# Side-chain changes in a minibinder against a Diprotodontia galectin

The target is a galectin from Diprotodontia.

Target sequence: MNQEVHLEGLSLQPGARIKVKGFIQAAAKLFRINLGKDEQNIGLHFNPRFNYIGDHNVIVCNSRKGDRWGAEQRETNFPFEDMRTVEVNFIFEGKQFRVKLPNGHEFTFPNRLEMEEINFLSVYGDFYVRRVDFE

Starting binder sequence: MKKIVLILNINFDKDPITLKNPYASDKDYEDEIEGPDGKYKVKKYEKDDKEIIKITDPNGDEIFELPIRKK

Computed backbone of the complex, before any changes:
């Protein structure tokens, strides 16, 4: 059973911390967390892939502007397992996003769209989202 | 964030649960919403400087929380 969450009307400023908590489903293939202006304008697309088209245990990050995706950034530190509850932390730093993984590893992703605020969050895929916090 | 729209899609063959402007008022409330497999309960209450939306499924299980810090 999947659960998609879409939040519109956000006004998250630089310095905002976003915490997404949820349950990774059995035999998960992927899940996606998007931060942006709307579904067509995504500053950070965060896409852990367990098993999807030749990708195995890799986090794929990208941006989307209209109908165009940017260049992929791939992270091989993959702390996710199915049937686990996890929490992923994001910090919108203005010029970049910072992602803090459940195992303490972190990486950054540039704010390619030069967004001044985050207005939209969505979570979907093999991930039953339970809670979203903004700090 | 008084104008948040929360869309929770549980069963893709059925309409999602949509909450429009659930934080528009600072008053606590409880409501029932028809969902894909029965009635869902929506509760908004205040705790520790946050306003919290909590959604409970027809089986009584809490399925989603959305705390927003008061400003």
């Amino acid at each position: 059973m999947n659960q998609e969450v879409h939040l519109e009307g956000l006004s998250l400023q630089p310095g905002a911390r976003i915490k997404v908590k949820g349950f990774i489903q059995a035999a998960a293939k992927l899940f996606r967390i998007n931060l942006g202006k709307d579904e067509q304008n995504i500053g950070l697309h965060f896409n852990p892939r367990f098993n999807y088209i030749g990708d195995h245990n890799v986090i794929v990050c990208n941006s989307r502007k209209g109908d165009r995706w940017g260049a992929e950034q791939r992270e091989t530190n993959f702390p996710f397992e199915d049937m686990r509850t996890v929490e992923v932390n994001f910090i919108f730093e203005g010029k970049q996003f910072r992602v803090k993984l459940p195992n303490g590893h972190e990486f950054t992703f540039p704010n390619r769209l030069e967004m001044e605020e985050i207005n939209f969050l969505s979570v979907y895929g093999d991930f039953y989202v339970r809670r979203v916090d903004f700090e | 964030m008084k104008k948040i729209v929360l869309i929770l899609n549980i069963n893709f063959d059925k309409d999602p649960i949509t909450l429009k402007n659930p934080y528009a008022s600072d008053k606590d409330y409880e409501d029932e919403i028809e969902g894909p497999d029965g009635k869902y309960k929506v509760k908004k209450y205040e705790k520790d400087d946050k306003e919290i939306i909590k959604i409970t499924d027809p089986n009584g299980d809490e399925i989603f929380e959305l705390p927003i810090r008061k400003k």

All structures and binding outcomes described here are computed predictions, with no affinity measurement behind them.

## The paired strands and a neighboring loop

The first trial makes the change E65D. Binder Glu65, in strand 6, forms backbone hydrogen bonds with target Arg130 and Val132, and lies against target Arg131 in a salt bridge. The variant comes out far behind the starting design in the prediction, and no reliable bound arrangement emerges. Aspartate keeps the charge, so its shorter reach or lower strand propensity may be responsible. The starting design remains the reference, the best design so far, on which each new change is made.

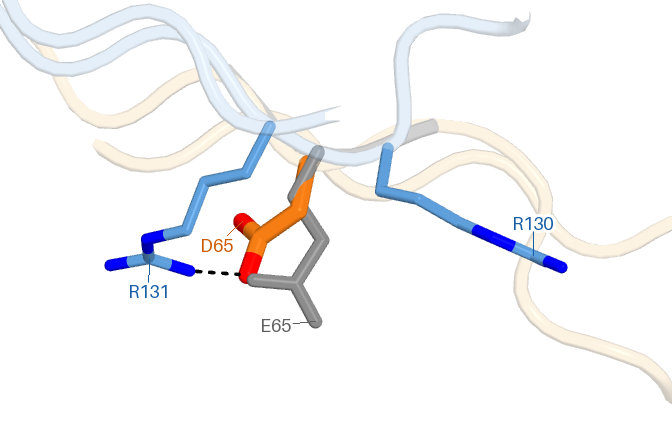
E65D beside target Arg130 and Arg131, with the old side chain in gray, the new one in orange and target residues in blue. The close-ups each come from a single predicted structure, whose polar contacts are dashed; a bond that most other predictions lack is treated as absent in the text.

V5Y alters strand 1, where binder Val5 pairs its backbone with target Glu8. The calculation strongly disfavors the change, and it is dropped. The binder can no longer be placed with confidence, leaving no contacts to interpret; a bulky, rigid ring may be hard to accommodate here.

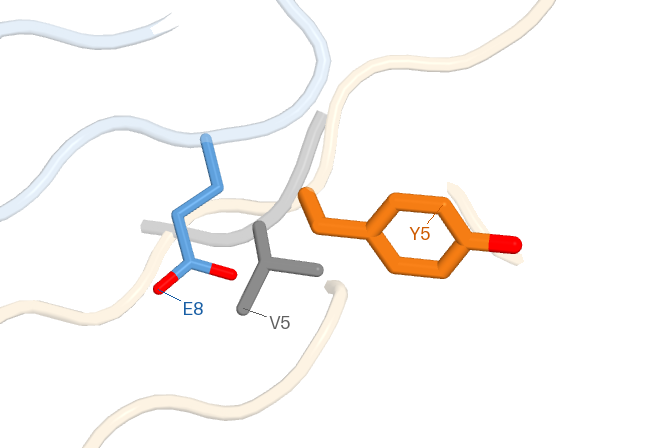
V5Y shown with target Glu8.

F12K replaces binder Phe12, a loop residue resting against target Asn2 and Glu4. This variant is a better predicted binder and becomes the reference. Lys12 makes no lasting target contact, but binder Ile63 gains a backbone hydrogen bond to target Gln3, and binder Leu66 now reaches target Phe134. Exchanging the ring for a solvent-friendly side chain may let strand 6 settle more closely.

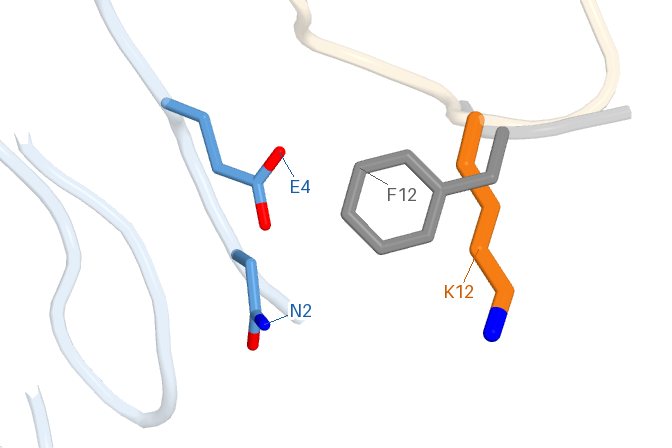
F12K shown with target Asn2 and Glu4.

V5K returns to binder Val5 and its backbone pairing with target Glu8. The change comes out ahead in the prediction and is carried forward with F12K. Lys5 keeps the pairing and also lies along Glu8, while binder Met1 picks up target Ser11. A flexible chain plausibly fits where tyrosine does not, and the opposite charges may help, although no salt bridge is seen.

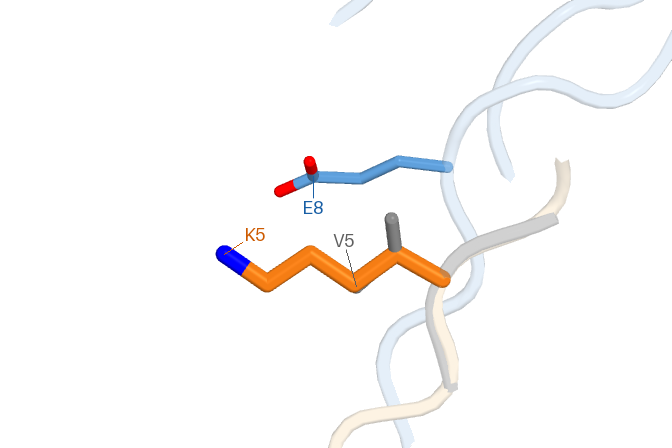
V5K shown with target Glu8.

I7T changes binder Ile7, which both pairs with the backbone of target His6 and packs against that residue. The prediction is about level, so the reference stands. Thr7 retains the hydrogen bonding but loses the packing, and binder Met1 leaves target Ser11. Backbone pairing therefore seems the more important role here, and threonine, also β-branched, suits a strand.

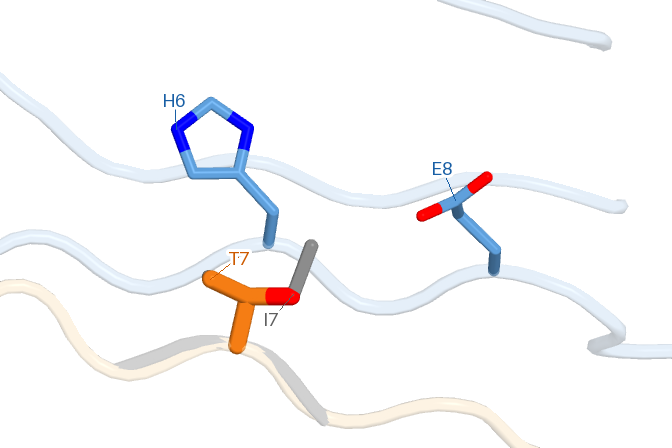
I7T shown with target His6 and Glu8.

In L6E, the residue replaced is binder Leu6, which sits against target Leu7. The result is a far poorer predicted binder and is set aside. No dependable complex is obtained, probably because a carboxylate is costly to bury against a hydrophobic side chain.

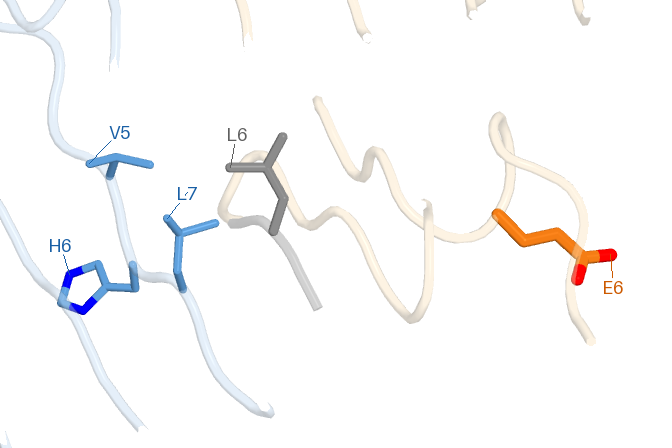
L6E laid onto the earlier design's pose, with target Val5, His6 and Leu7.

P67K acts on strand 6, where binder Pro67 touches target Arg131 and Asp133 and shares a backbone hydrogen bond with target Phe134. The calculation favors the change, which joins F12K/V5K in the reference. Lys67 keeps these contacts and adds backbone pairing with target Val132. Binder Met1 gains target Phe134 and loses Ser11, while binder Ile68 leaves Phe134. Proline lacks an amide hydrogen, and supplying one probably extends the pairing enough to outweigh the positive charge now close to Arg131.

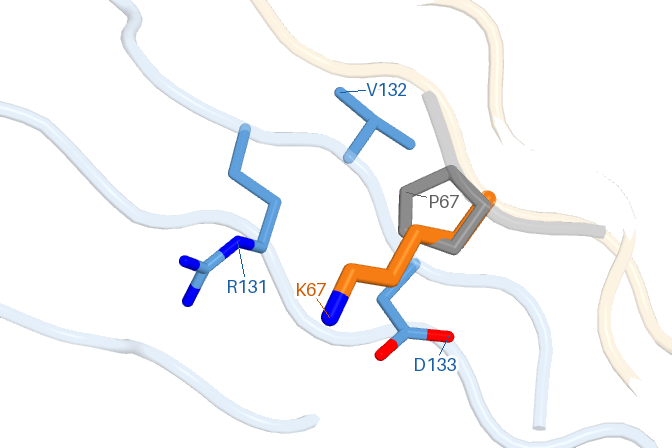
P67K shown with target Arg131, Val132 and Asp133.

## The loops flanking the strands

I10D places an acid in the loop after strand 1, where binder Ile10 only grazes target Met1, Asn2 and Gln3. It falls far behind in the prediction and is not kept. Asp10 brushes Asn2 alone, and binder Ile68 regains target Phe134. These small differences do not explain the loss; isoleucine may support the loop's own structure.

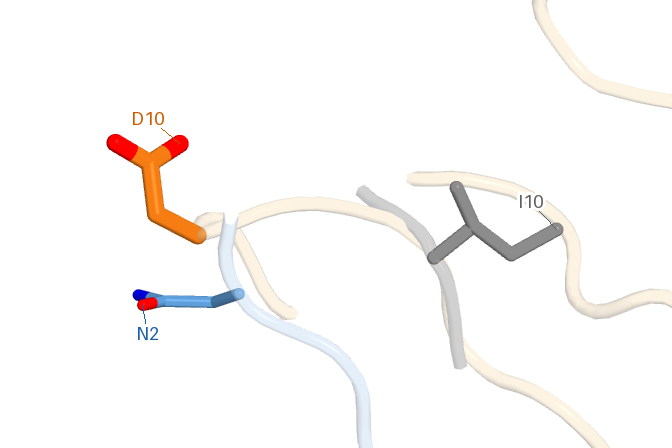
I10D near target Asn2, with the old binder laid onto the new pose.

E62P alters the loop before strand 6, where binder Glu62 makes a backbone hydrogen bond to target Arg130. The calculation neither favors nor disfavors it, leaving the reference unchanged. Pro62 scarcely reaches Arg130, and binder Glu65 stops packing against target Arg131, while binder Lys50 gains packing against target Asp133. The losses may be minor or offset by this gain.

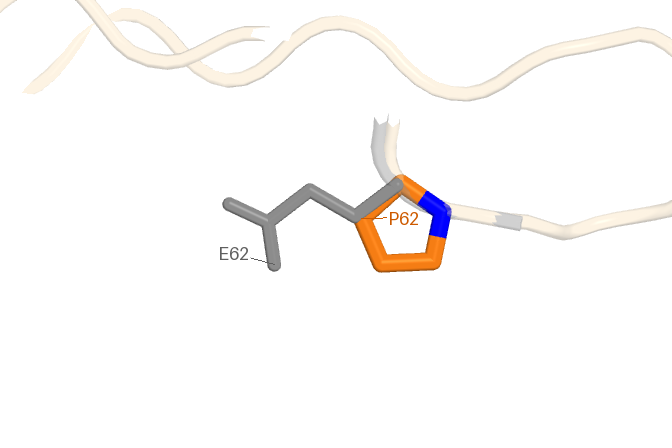
E62P, with no target residue close enough to be drawn.

N11P changes binder Asn11, a loop residue with no persistent target contact. The variant is a much poorer predicted binder, so asparagine stays. Pro11 meets target Met1 and binder Ile68 meets target Phe134, but the binder's own Met1 loses target Leu10, Leu12 and Phe134. A stiffened loop may shift strand 1 enough to lift the binder's N-terminus from that hydrophobic patch.

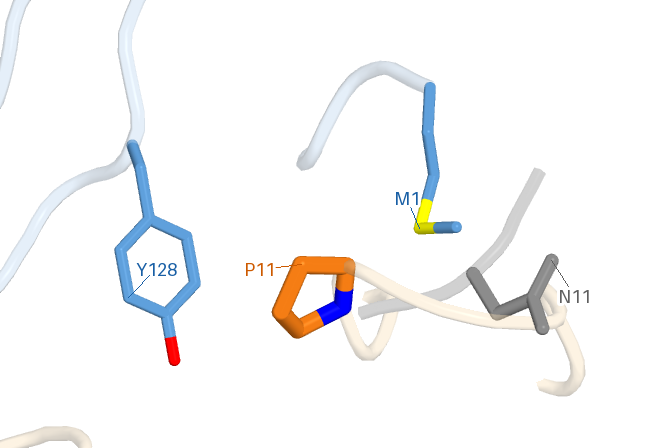
N11P with target Met1 and Tyr128, the old binder laid onto the new pose.

## The end of strand 1

L8F enlarges binder Leu8, which nestles against target Gln3 and Val5. The change is heavily disfavored by the calculation and is discarded. Phe8 touches the same residues and binder Ile68 gains target Phe134, but binder Ile63 loses its hydrogen bond to Gln3. The ring may crowd a space that leucine already fills.

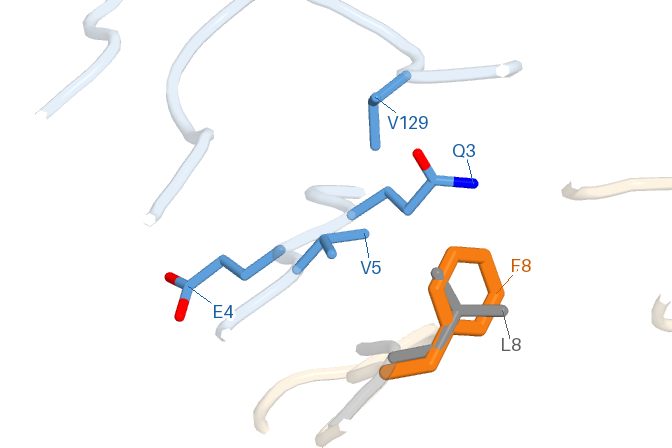
L8F shown with target Gln3, Glu4, Val5 and Val129.

N9I replaces binder Asn9, whose backbone pairs with target Glu4. It comes out roughly even in the prediction and is not adopted. Ile9 preserves the pairing and adds packing against Glu4, as binder Ile63 does against target Gln3. Extra contact with these polar residues apparently brings little benefit.

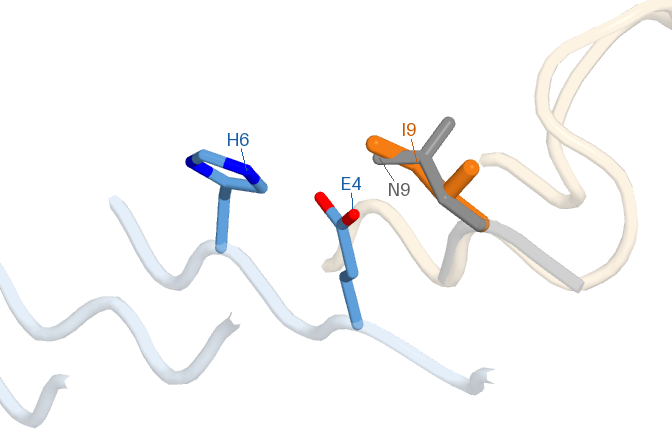
N9I shown with target Glu4 and His6.

L8R revisits binder Leu8 and its contact with target Gln3 and Val5. The variant lands far behind the reference in the prediction and is dropped. The binder shifts, with Arg8 lying against target Met1 and hydrogen bonding to target Tyr128. Binder Lys2 and Lys3 now pair with target Glu8, binder Met1 trades target Leu12 and Phe134 for Leu7, and binder Ile4 loses target Leu10. Together with L8F, this suggests a site suited to a medium-sized aliphatic side chain.

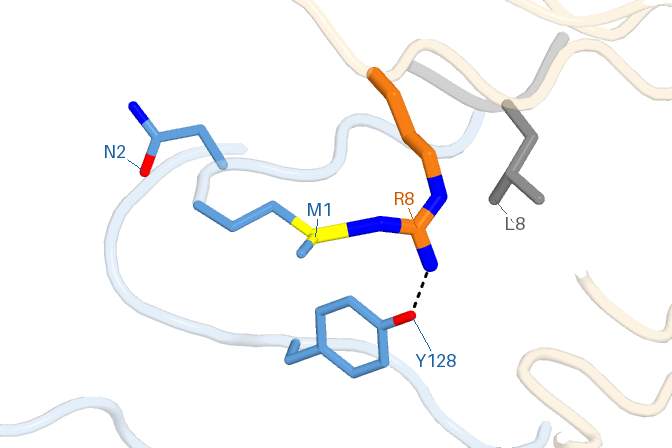
L8R with target Met1, Asn2 and Tyr128, the old binder laid onto the new pose.

## Strand 6 and the rest of the binder sheet

F64Y adds a hydroxyl to binder Phe64, which sits among target Val5, Val129, Arg130, Arg131 and Val132. The calculation strongly disfavors it, and the reference holds. Tyr64 keeps the valines but loses the arginines; binder Met1 loses target Phe134, and binder Ile63 its bond to target Gln3. A salt bridge from binder Lys50 to target Glu135 and contact between binder Ile68 and Phe134 do not compensate. The hydroxyl probably fits poorly in this largely nonpolar pocket.

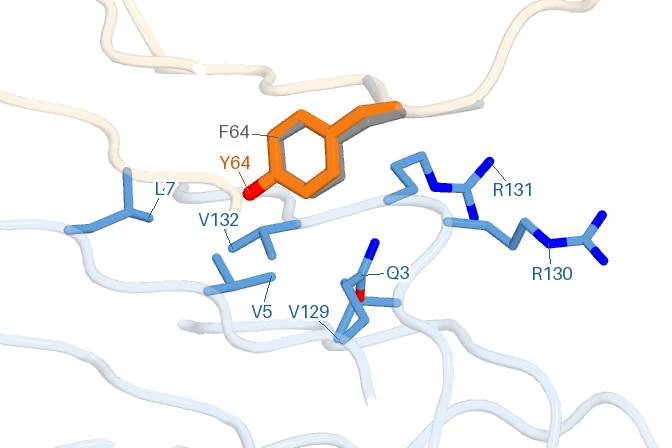
F64Y among target Gln3, Val5, Leu7 and Val129 through Val132.

F64A removes the ring of binder Phe64 from the same valines and arginines. This is a far poorer predicted binder and is also discarded. No confident placement remains, suggesting that the ring anchors the interface in a way a methyl group cannot.

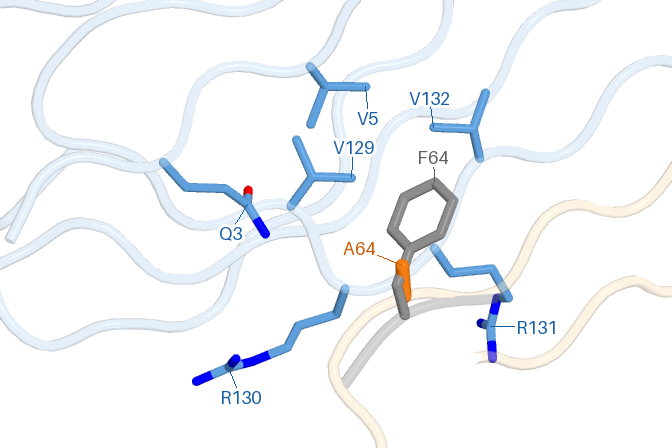
F64A among target Gln3, Val5 and Val129 through Val132.

F64V puts a branched aliphatic residue in place of binder Phe64 in that pocket. It comes out far behind in the prediction, and phenylalanine is retained. Val64 only skims target Val129 and Arg130. Binder Leu8 and Ile63 lose target Gln3, and binder Leu66 loses target Phe134, although binder Lys50 gains a salt bridge to target Glu135. The substitutions here together imply a need for both bulk and nonpolar character.

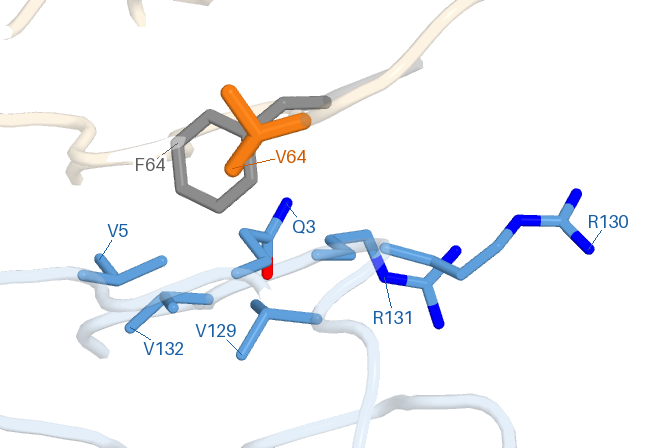
F64V among target Gln3, Val5 and Val129 through Val132.

K47E reverses the charge of binder Lys47, a strand 4 residue with no stable target contact. Predicted binding is essentially unchanged, and the change is not carried forward. Glu47 likewise makes no steady contact, which probably explains the indifference.

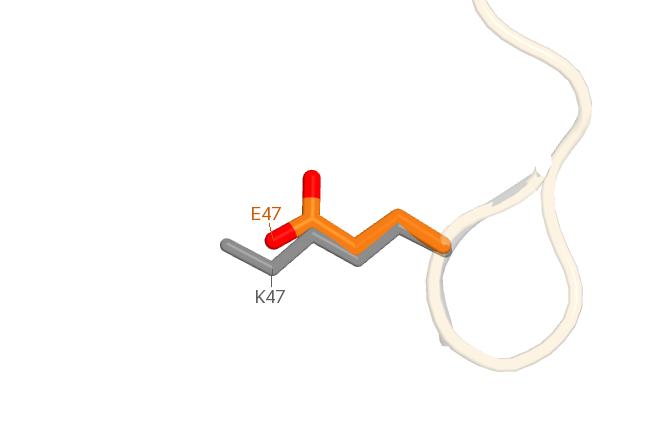
K47E, with no target residue near enough to appear.

K67A shortens binder Lys67, which touches target Arg131 and Asp133 and pairs with the backbone of target Val132 and Phe134. The variant is a comparable predicted binder, so lysine stays. Ala67 keeps the pairing and the Asp133 contact but leaves Arg131. Binder Lys50 approaches the like-charged Arg131, packs against Asp133 and bridges to target Glu135, while binder Met1 loses target Leu12. The result suggests that P67K helps mainly by removing proline.

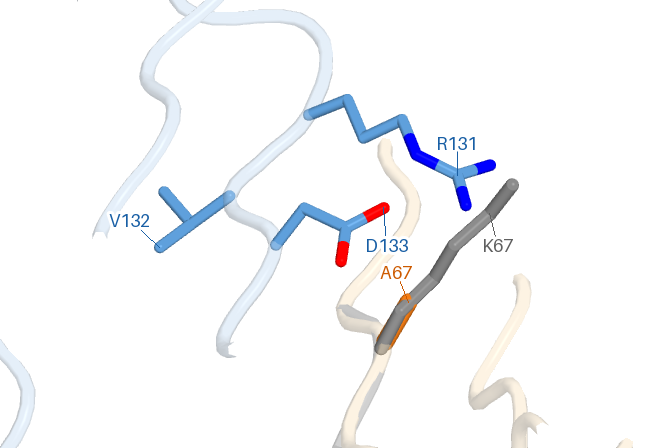
K67A shown with target Arg131, Val132 and Asp133.

## The interface as a whole

The best design carries V5K/F12K/P67K and comes out far ahead of the starting design in the prediction, with a confidently modelled interface.

Final binder sequence: MKKIKLILNINKDKDPITLKNPYASDKDYEDEIEGPDGKYKVKKYEKDDKEIIKITDPNGDEIFELKIRKK

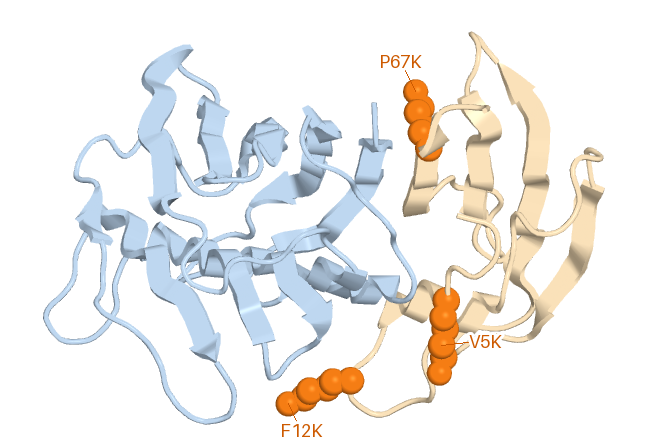
The final complex, with the target in pale blue, the binder in pale orange and the side chains that differ from the start as orange spheres.

The predictions favor a binder that pairs its backbone with both terminal strands of the target: binder positions 5, 7 and 9 with target Glu8, His6 and Glu4, and binder positions 65, 67 and 69 along target Arg130 to Phe134. Several of these binder positions allow some choice of side chain. Position 7 accepts isoleucine or threonine, position 9 asparagine or isoleucine, and position 67 lysine or alanine, both of which offer a backbone amide hydrogen. Position 5 does best with lysine, and position 65 needs glutamate rather than aspartate opposite target Arg131.

The nonpolar contacts appear stricter. The calculation favors binder Phe64 in the valine-lined pocket, with binder Leu6 and Leu8 against target Leu7 and Val5. Binder Met1, Ile4 and Leu66 cover further hydrophobic surface, though no trial changes them. In the binder loop after strand 1, the preferred residues are Ile10, Asn11 and Lys12, despite their scant target contact.

The predictions argue against charge at binder positions 6, 8 and 10, aromatic rings at 5, 8 and 12, proline at 11 and 67, and either shrinking Phe64 or adding a hydroxyl to it.